The target is a cyanovirin-N domain-containing protein from Sordariomycetes.

Target sequence: MHFTTTLASLVLLGSSTISGVEAKCFTSGITWPGGLHVFVAEVERECRCGAFAGTFRPGEVKYKCIQYGSGTKMEYSITNKNTRDSFDLQDEHCIGGLSDEIRGCSRGGSSEKSGWVFTSDPNEGRC

Starting nanobody, numbered sequentially along the chain: QLQLVESGGGLVQAGGSLRLSCTASGSVYSMGWFRQGPGKEREFVASIDISSGVIYYVDSVKGRFTISRDNAKNTLYLQMNSLKSEDTAVYYCAARASNPADNRYHWGKGTRVTVSS

Modelled complex:
Amino acid sequence: MHFTTTLASLVLLGSSTISGVEAKCFTSGITWPGGLHVFVAEVERECRCGAFAGTFRPGEVKYKCIQYGSGTKMEYSITNKNTRDSFDLQDEHCIGGLSDEIRGCSRGGSSEKSGWVFTSDPNEGRC
Amino acid sequence: QLQLVESGGGLVQAGGSLRLSCTASGSVYSMGWFRQGPGKEREFVASIDISSGVIYYVDSVKGRFTISRDNAKNTLYLQMNSLKSEDTAVYYCAARASNPADNRYHWGKGTRVTVSS
Repeated sequence: MHFTTTLASLVLLGSSTISGVEAKCFTSGITWPGGLHVFVAEVERECRCGAFAGTFRPGEVKYKCIQYGSGTKMEYSITNKNTRDSFDLQDEHCIGGLSDEIRGCSRGGSSEKSGWVFTSDPNEGRC
Repeated sequence: QLQLVESGGGLVQAGGSLRLSCTASGSVYSMGWFRQGPGKEREFVASIDISSGVIYYVDSVKGRFTISRDNAKNTLYLQMNSLKSEDTAVYYCAARASNPADNRYHWGKGTRVTVSS
């Protein structure tokens, strides 16, 4: 009875240790300025037939800035961390990697997954 | 907070050379250069991953531009040779901070390069 703090400790453990979400999510900057489906849709478009389509050479960074209104921009990037080989990034992995940062991080985030770095970042300013 | 300061821009004739510098005020895991020409979107030019040493150049500058770094000064250089009028742009230093909570792109204010014929 006097150890209800044990339940609070379990909640903190669950929220602080699972994915390193705080380490992957940015802690400063603006939040996504609207419904997340808008930003997921533009990422999907850029992955399938836009800036992120095609082959990534070793170390290559592909970058896209998309304006949202007059004062907000969305900055997306993908890096192939492989030092030797070029790879095509499959659409599902491109979309999933960028959209995970949108859905999972209210101020955007950046994560490395299987030799790729995915970054989705809402910012003030113009492209 | 990470600050990036560029220098080295200027006016140069086609075929000439310039060297750009960018100094970062804090720890970075990657640095690079972007550029924005008149009426164009900002485009990637070159980058280095600090830990792996992997360097990438966009095709239009490969063989003409060379990235190098002075780790002790936390400074990235872009040696630009055989410059063309198409290289005219504001050149921006870009870096990703080592801190995962802030490893978005950080930008310098830019340095202007003008290539005249």

Every structure and change in binding described here is computed, not measured.

## Step 1: Tyr56Asp

The binder's Tyr56 lies against target Arg57, Gly59 and Glu60, and hydrogen-bonds to the arginine. Is Tyr56Asp deleterious to binding?

Prediction: Yes, it is. The nanobody docks differently, with Asp56 touching and hydrogen-bonding to target His37. The ring may help hold this design in place. The starting sequence remains the running best.

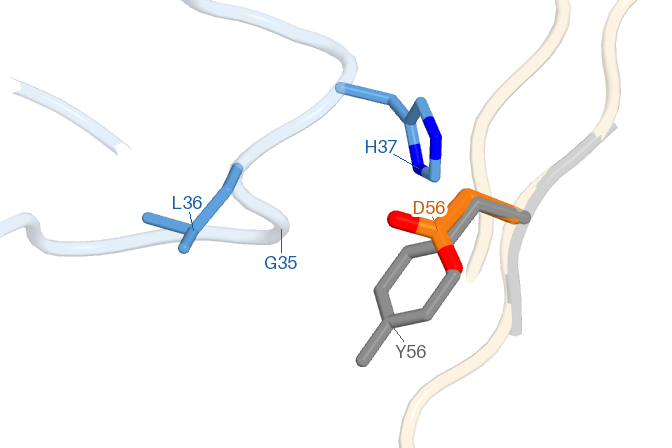
Tyr56Asp near target Gly35, Leu36 and His37 (blue), with the old side chain gray, the new one orange and the old binder overlaid on the new pose. These views use one predicted model apiece and draw its polar contacts as dashes; the text counts only contacts that most of the models share.

## Step 2: Tyr29Val

The binder's Tyr29 has no consistent contact with the target. Which binds more strongly, Tyr29Val or the running best?

Prediction: The variant appears stronger. Val29 finds no lasting partner either, so the contacts do not explain the gain. The edit carries forward.

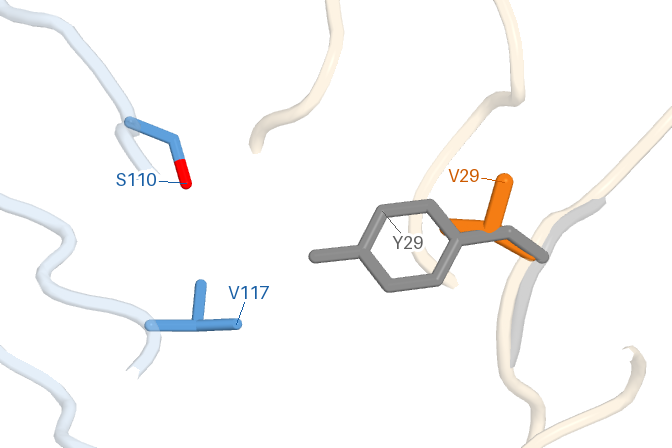
Tyr29Val with target Ser110 and Val117.

## Step 3: Arg104Lys

The binder's Arg104 rests on target Phe26 and Asp121, forms a salt bridge with that aspartate and hydrogen-bonds to the Ser28 backbone. Any binding penalty from Arg104Lys?

Prediction: Yes, a penalty. Lysine keeps the packing and salt bridge but loses the backbone bond, suggesting that arginine's branched tip supplies more than charge. Arg104 stays.

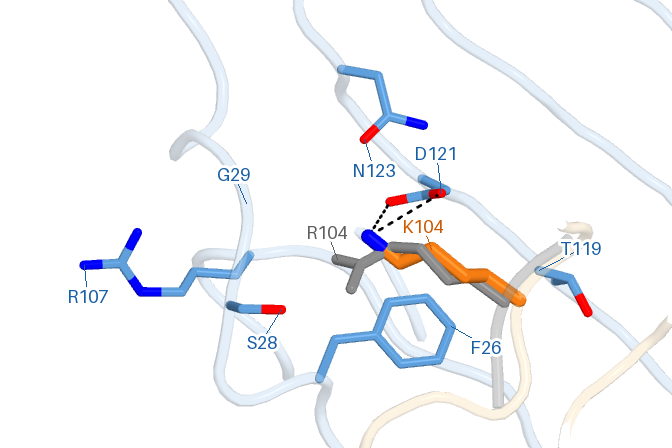
Arg104Lys with target Phe26, Ser28 and Asp121.

## Step 4: Tyr56Lys

In the running best, Tyr56 still lies along target Arg57, Gly59 and Glu60, now hydrogen-bonding to Glu60. Would Tyr56Lys bind less well?

Prediction: Yes, far less well. The docking changes and Lys56 has no stable partner. Losing the ring and bringing a positive charge toward target Arg57 may both contribute. The edit is dropped.

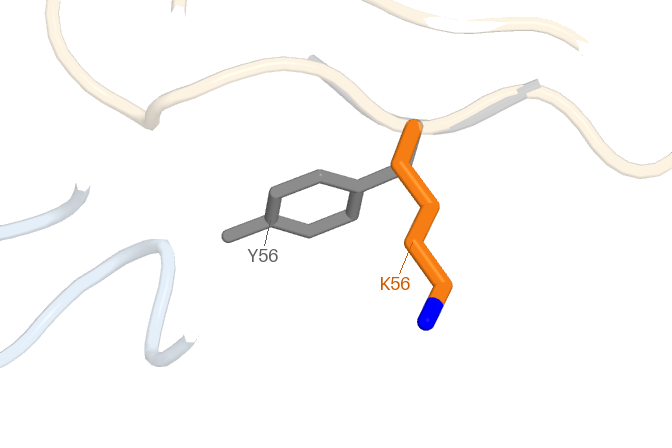
Tyr56Lys, with the old binder overlaid on the new pose and no target residue near enough to draw.

## Step 5: Asn103Ala and Tyr105Phe

The binder's Asn103 grazes target Phe26 and Ser110, while its Tyr105 sits against target Ser77. In which direction do Asn103Ala and Tyr105Phe push binding?

Prediction: Upward, and both carry forward. Ala103 remains peripheral, while Phe105 keeps Ser77 and adds target Tyr63. Removing the hydroxyl may let the ring settle against this aromatic neighbour, though neither edit is tested alone.

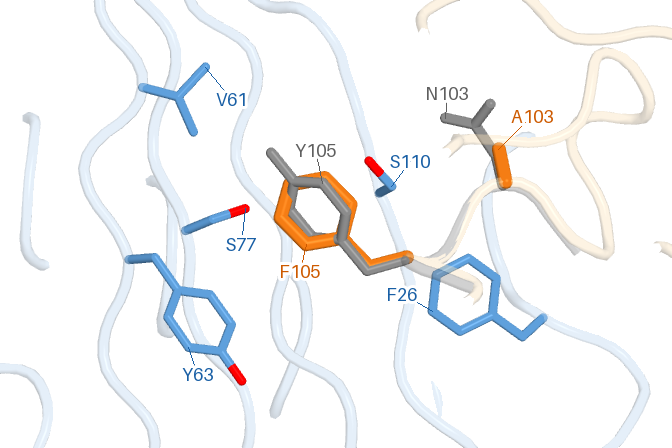
Asn103Ala and Tyr105Phe with target Phe26, Tyr63, Ser77 and Ser110.

## Step 6: Ala101Trp and Arg104Leu

The binder's Ala101 nestles against target Thr27, their backbones hydrogen-bonded, and its Arg104 holds target Phe26, Ser28 and Asp121. Is combining Ala101Trp with Arg104Leu deleterious?

Prediction: Yes, severely, and the pair is dropped. No reliable arrangement of the complex emerges. Leucine cannot replace arginine's polar bonds, and tryptophan may crowd the backbone pairing, but their effects cannot be separated.

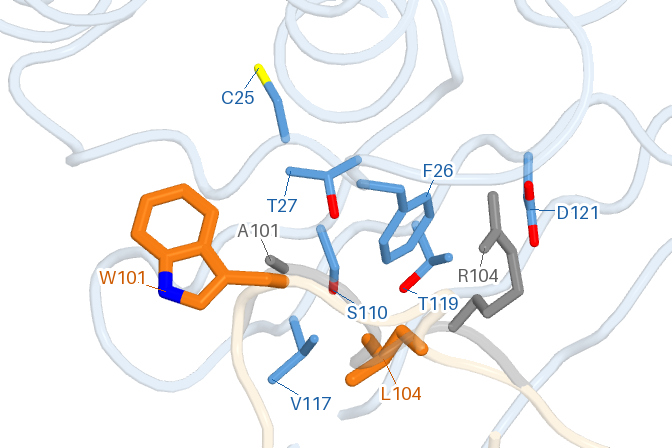
Ala101Trp and Arg104Leu with target Phe26, Thr27 and Asp121.

## Step 7: Ser47Asn and Asp102Gly

The binder's Ser47 brushes target Gly59 and Val61, and its Asp102 skims target Phe26 and Ser28. How does Ser47Asn with Asp102Gly rank against the running best?

Prediction: The running best binds much more strongly and stays. Asn47 presses on target Val61 and Gly102 grazes target Lys24 and Phe26, but the backbone bond between binder Ala101 and target Thr27 disappears. Glycine may loosen that loop, although the larger residue at 47 could also be responsible.

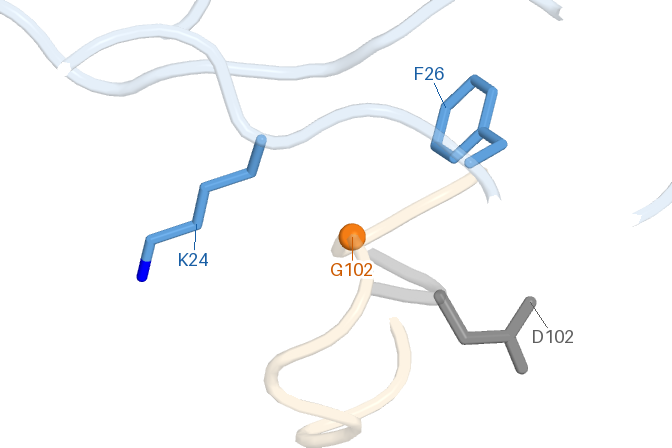
Asp102Gly near target Lys24 and Phe26, with the old binder overlaid on the new pose.

## Step 8: Asp102Leu

Here the binder's Asp102, in light contact with target Phe26 and Ser28, changes alone. Does Asp102Leu carry a binding penalty?

Prediction: It does, so aspartate stays. Leu102 only brushes target Thr27 and Ser28, and the contacts offer no clear explanation. Aspartate may better suit the loop's shape or its exposure to water.

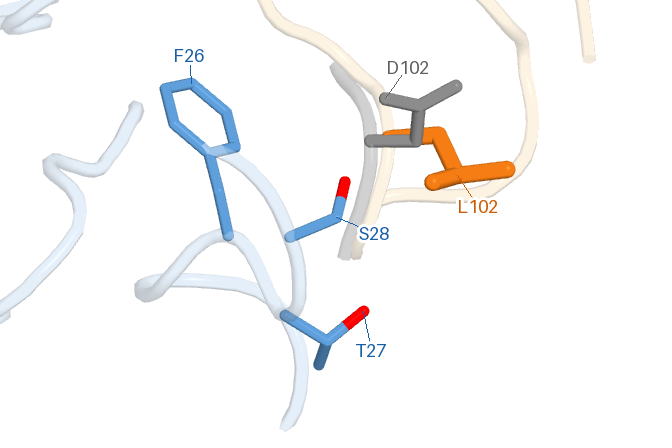
Asp102Leu with target Phe26, Thr27 and Ser28.

## Step 9: Val54Asn

The binder's Val54 leans on target Thr83. Would Val54Asn bind less well than the running best?

Prediction: Yes, less well. Asn54 hardly reaches Thr83, suggesting that a branched, nonpolar side chain fits against the threonine better than an amide does. Valine stays.

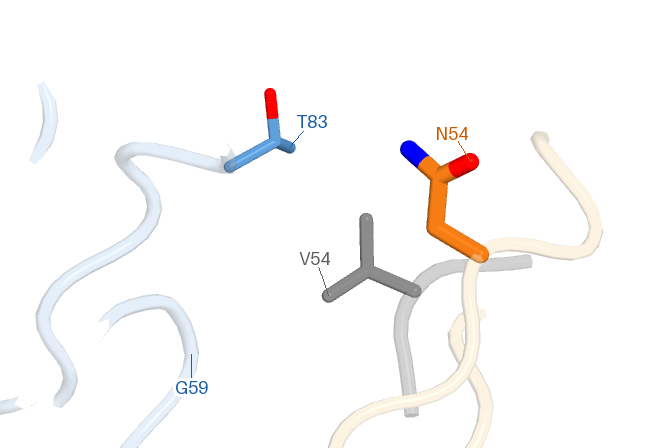
Val54Asn with target Gly59 and Thr83.

## Step 10: Asp49Arg

The binder's Asp49 forms a salt bridge with target Lys81. Which way does Asp49Arg move binding?

Prediction: Sharply downward. Arg49 puts a positive charge beside Lys81, probably turning attraction into repulsion. A new contact between binder Phe105 and target Val61 does not make up for it, and the edit is dropped.

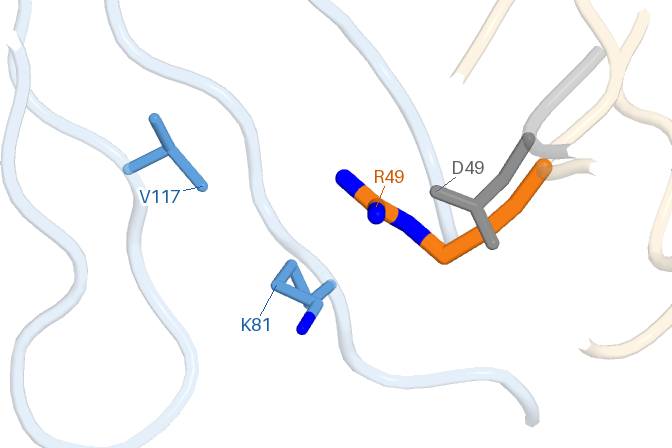
Asp49Arg with target Lys81 and Val117.

## Step 11: Val29Trp and Tyr56Asp

The binder's Val29 has no regular partner, while its Tyr56 lies against target Arg57, Gly59 and Glu60. Is Val29Trp with Tyr56Asp deleterious?

Prediction: No, it is advantageous, and both edits join the running best. Trp29 reaches target Lys81 and Val117. Asp56 sits against target Arg57 and Glu60, forming a salt bridge with the first despite the like charge of the second.

Elsewhere, binder Tyr57 gains a backbone hydrogen bond to target Arg57, while binder Asp59 loses its salt bridge to that residue. Binder Arg96 trades a hydrogen bond to target Ser110 for one to Thr79, and binder Phe105 picks up target Val61.

Tyr56Asp alone lowers predicted binding in step 1, so its effect seems to depend on context. The broad tryptophan ring may steady an arrangement in which aspartate can reach Arg57, but neither edit is isolated in this background.

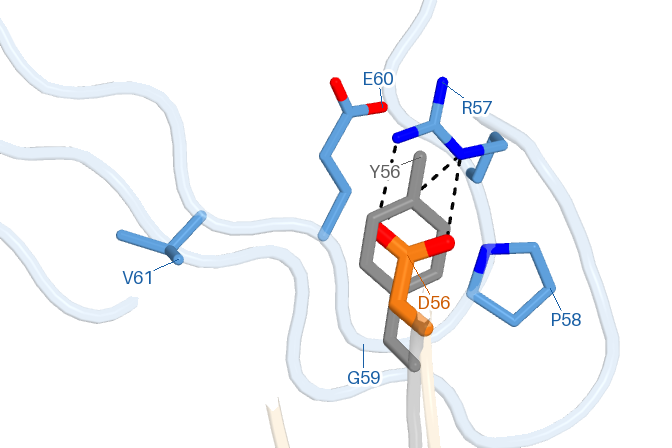
Tyr56Asp with target Arg57, Gly59 and Glu60.

## Step 12: Trp29Thr and Arg96Lys

The binder's Trp29 covers target Lys81 and Val117, and its Arg96 hydrogen-bonds to target Thr79. Which binds more strongly, Trp29Thr with Arg96Lys or the running best?

Prediction: The running best, by a wide margin, so it stays. Neither new residue holds a contact, the nanobody shifts, and its Phe44 leaves target Val61. Both replacements are smaller and may fall short of their partners; either could drive the loss.

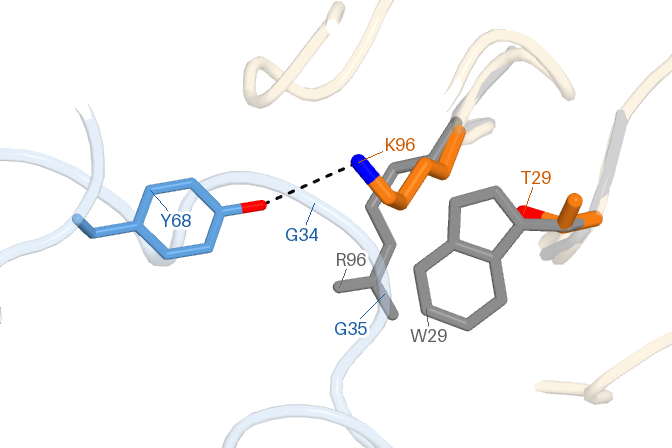
Trp29Thr and Arg96Lys near target Gly34, Gly35 and Tyr68, with the old binder overlaid on the new pose.

## Step 13: Ser30Tyr and Ala103Asn

The binder's Ser30 makes no lasting contact, and its Ala103 only skims target Phe26 and Ser110. Any binding penalty from Ser30Tyr with Ala103Asn?

Prediction: None, and no bonus either. The nanobody docks differently, with Tyr30 on target Val38. Asn103 hydrogen-bonds to target Lys64, touches Ile66 and pairs backbones with Gln67. A tie in another arrangement says little about either edit in the previous one, and the running best is unchanged.

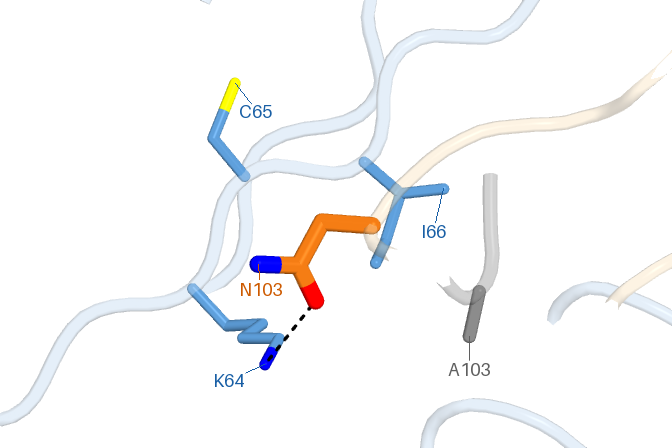
Ala103Asn near target Lys64, Cys65 and Ile66, with the old binder overlaid on the new pose.

## Step 14: Arg104Glu and Phe105Leu

The binder's Arg104 engages target Phe26, Ser28 and Asp121, while its Phe105 rests on target Val61, Tyr63 and Ser77. Would Arg104Glu with Phe105Leu bind less well?

Prediction: Yes, far less well, and both are dropped. The variant cannot be placed on the target with confidence. Glutamate probably repels Asp121, and leucine may fill less of the ring's space, though each edit's share is unknown.

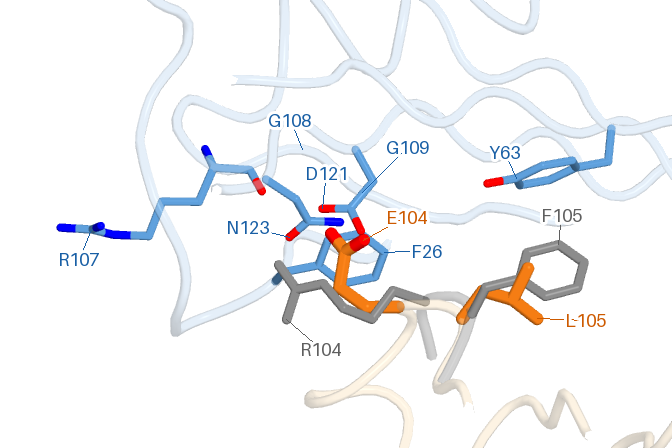
Arg104Glu and Phe105Leu near target Phe26, Tyr63 and Asp121, with the variant overlaid on the earlier pose.

## Step 15: Asp56Tyr and Arg104Glu

The binder's Asp56 and Arg104 form salt bridges with target Arg57 and Asp121, respectively. In which direction do Asp56Tyr and Arg104Glu push binding?

Prediction: Steeply downward, and neither is kept. Again there is no dependable docking. Tyrosine at 56 is tolerated in earlier designs, so the charge reversal at 104 is the likelier cause, although it is never tested alone.

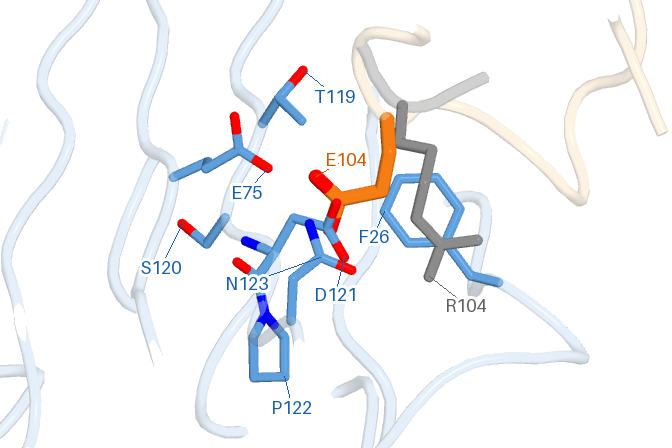
Arg104Glu near target Phe26, Glu75 and Asp121, with the variant overlaid on the earlier pose.

## Step 16: Arg96Ser

The binder's Arg96 hydrogen-bonds to target Thr79. Is Arg96Ser deleterious to binding?

Prediction: Yes, strongly, so arginine stays. The variant finds no convincing position on the target. Serine is probably too short to reach Thr79, but that bond hardly explains so large a loss, and arginine may also support the neighbouring binder loop.

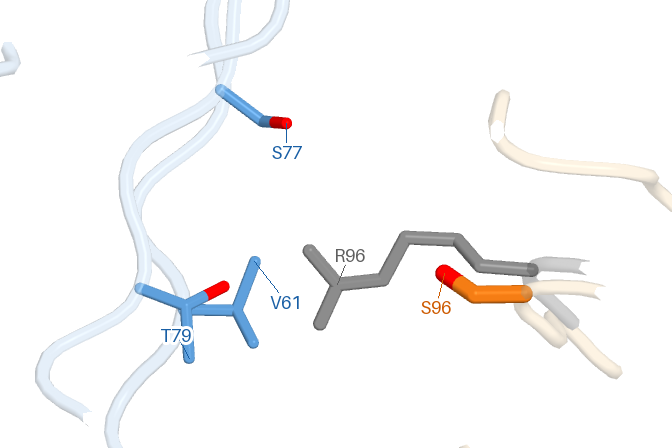
Arg96Ser with target Val61, Ser77 and Thr79.

## The resulting design

The overall best is the design from step 11, predicted to bind far better than the start and modelled with a confident interface. Its net edits are Tyr29Trp, Tyr56Asp, Asn103Ala and Tyr105Phe.

Final sequence: QLQLVESGGGLVQAGGSLRLSCTASGSVWSMGWFRQGPGKEREFVASIDISSGVIDYVDSVKGRFTISRDNAKNTLYLQMNSLKSEDTAVYYCAARASNPADARFHWGKGTRVTVSS

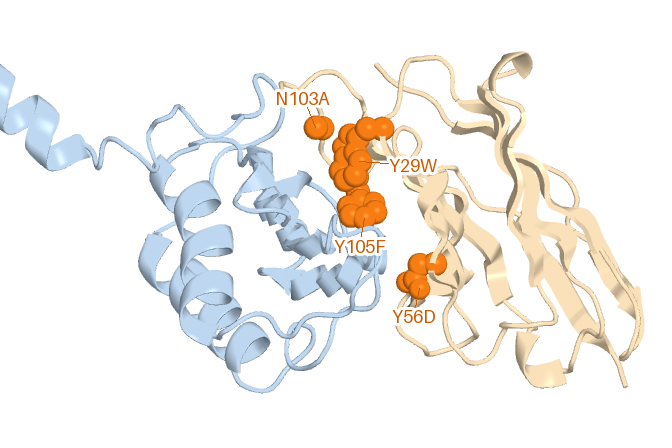
The final complex, with the target pale blue, the binder pale orange and side chains that differ from the start as orange spheres.

## What this target wants

The predictions favor arginine at binder positions 96 and 104, the first reaching target Thr79 and the second tying together target Phe26, Ser28 and Asp121. They also favor aspartate at 49, opposite target Lys81, and a compact nonpolar residue at 54, against target Thr83. Single edits support each of these choices.

Paired edits favor tryptophan at 29, over target Lys81 and Val117, together with aspartate at 56, beside target Arg57. They likewise favor alanine at 103 with phenylalanine at 105, whose ring meets target Val61, Tyr63 and Ser77. In the model, binder Phe34, Phe44 and Trp107 add aromatic packing around Val61 and Tyr63, and binder Glu41 pairs with target Lys64, though these positions go untested.

The predictions argue against positive charge at binder positions 49 and 56, and against replacing either arginine, even with lysine at 104. They also favor keeping Ala101 and Asp102, in the loop whose backbone pairs with target Thr27.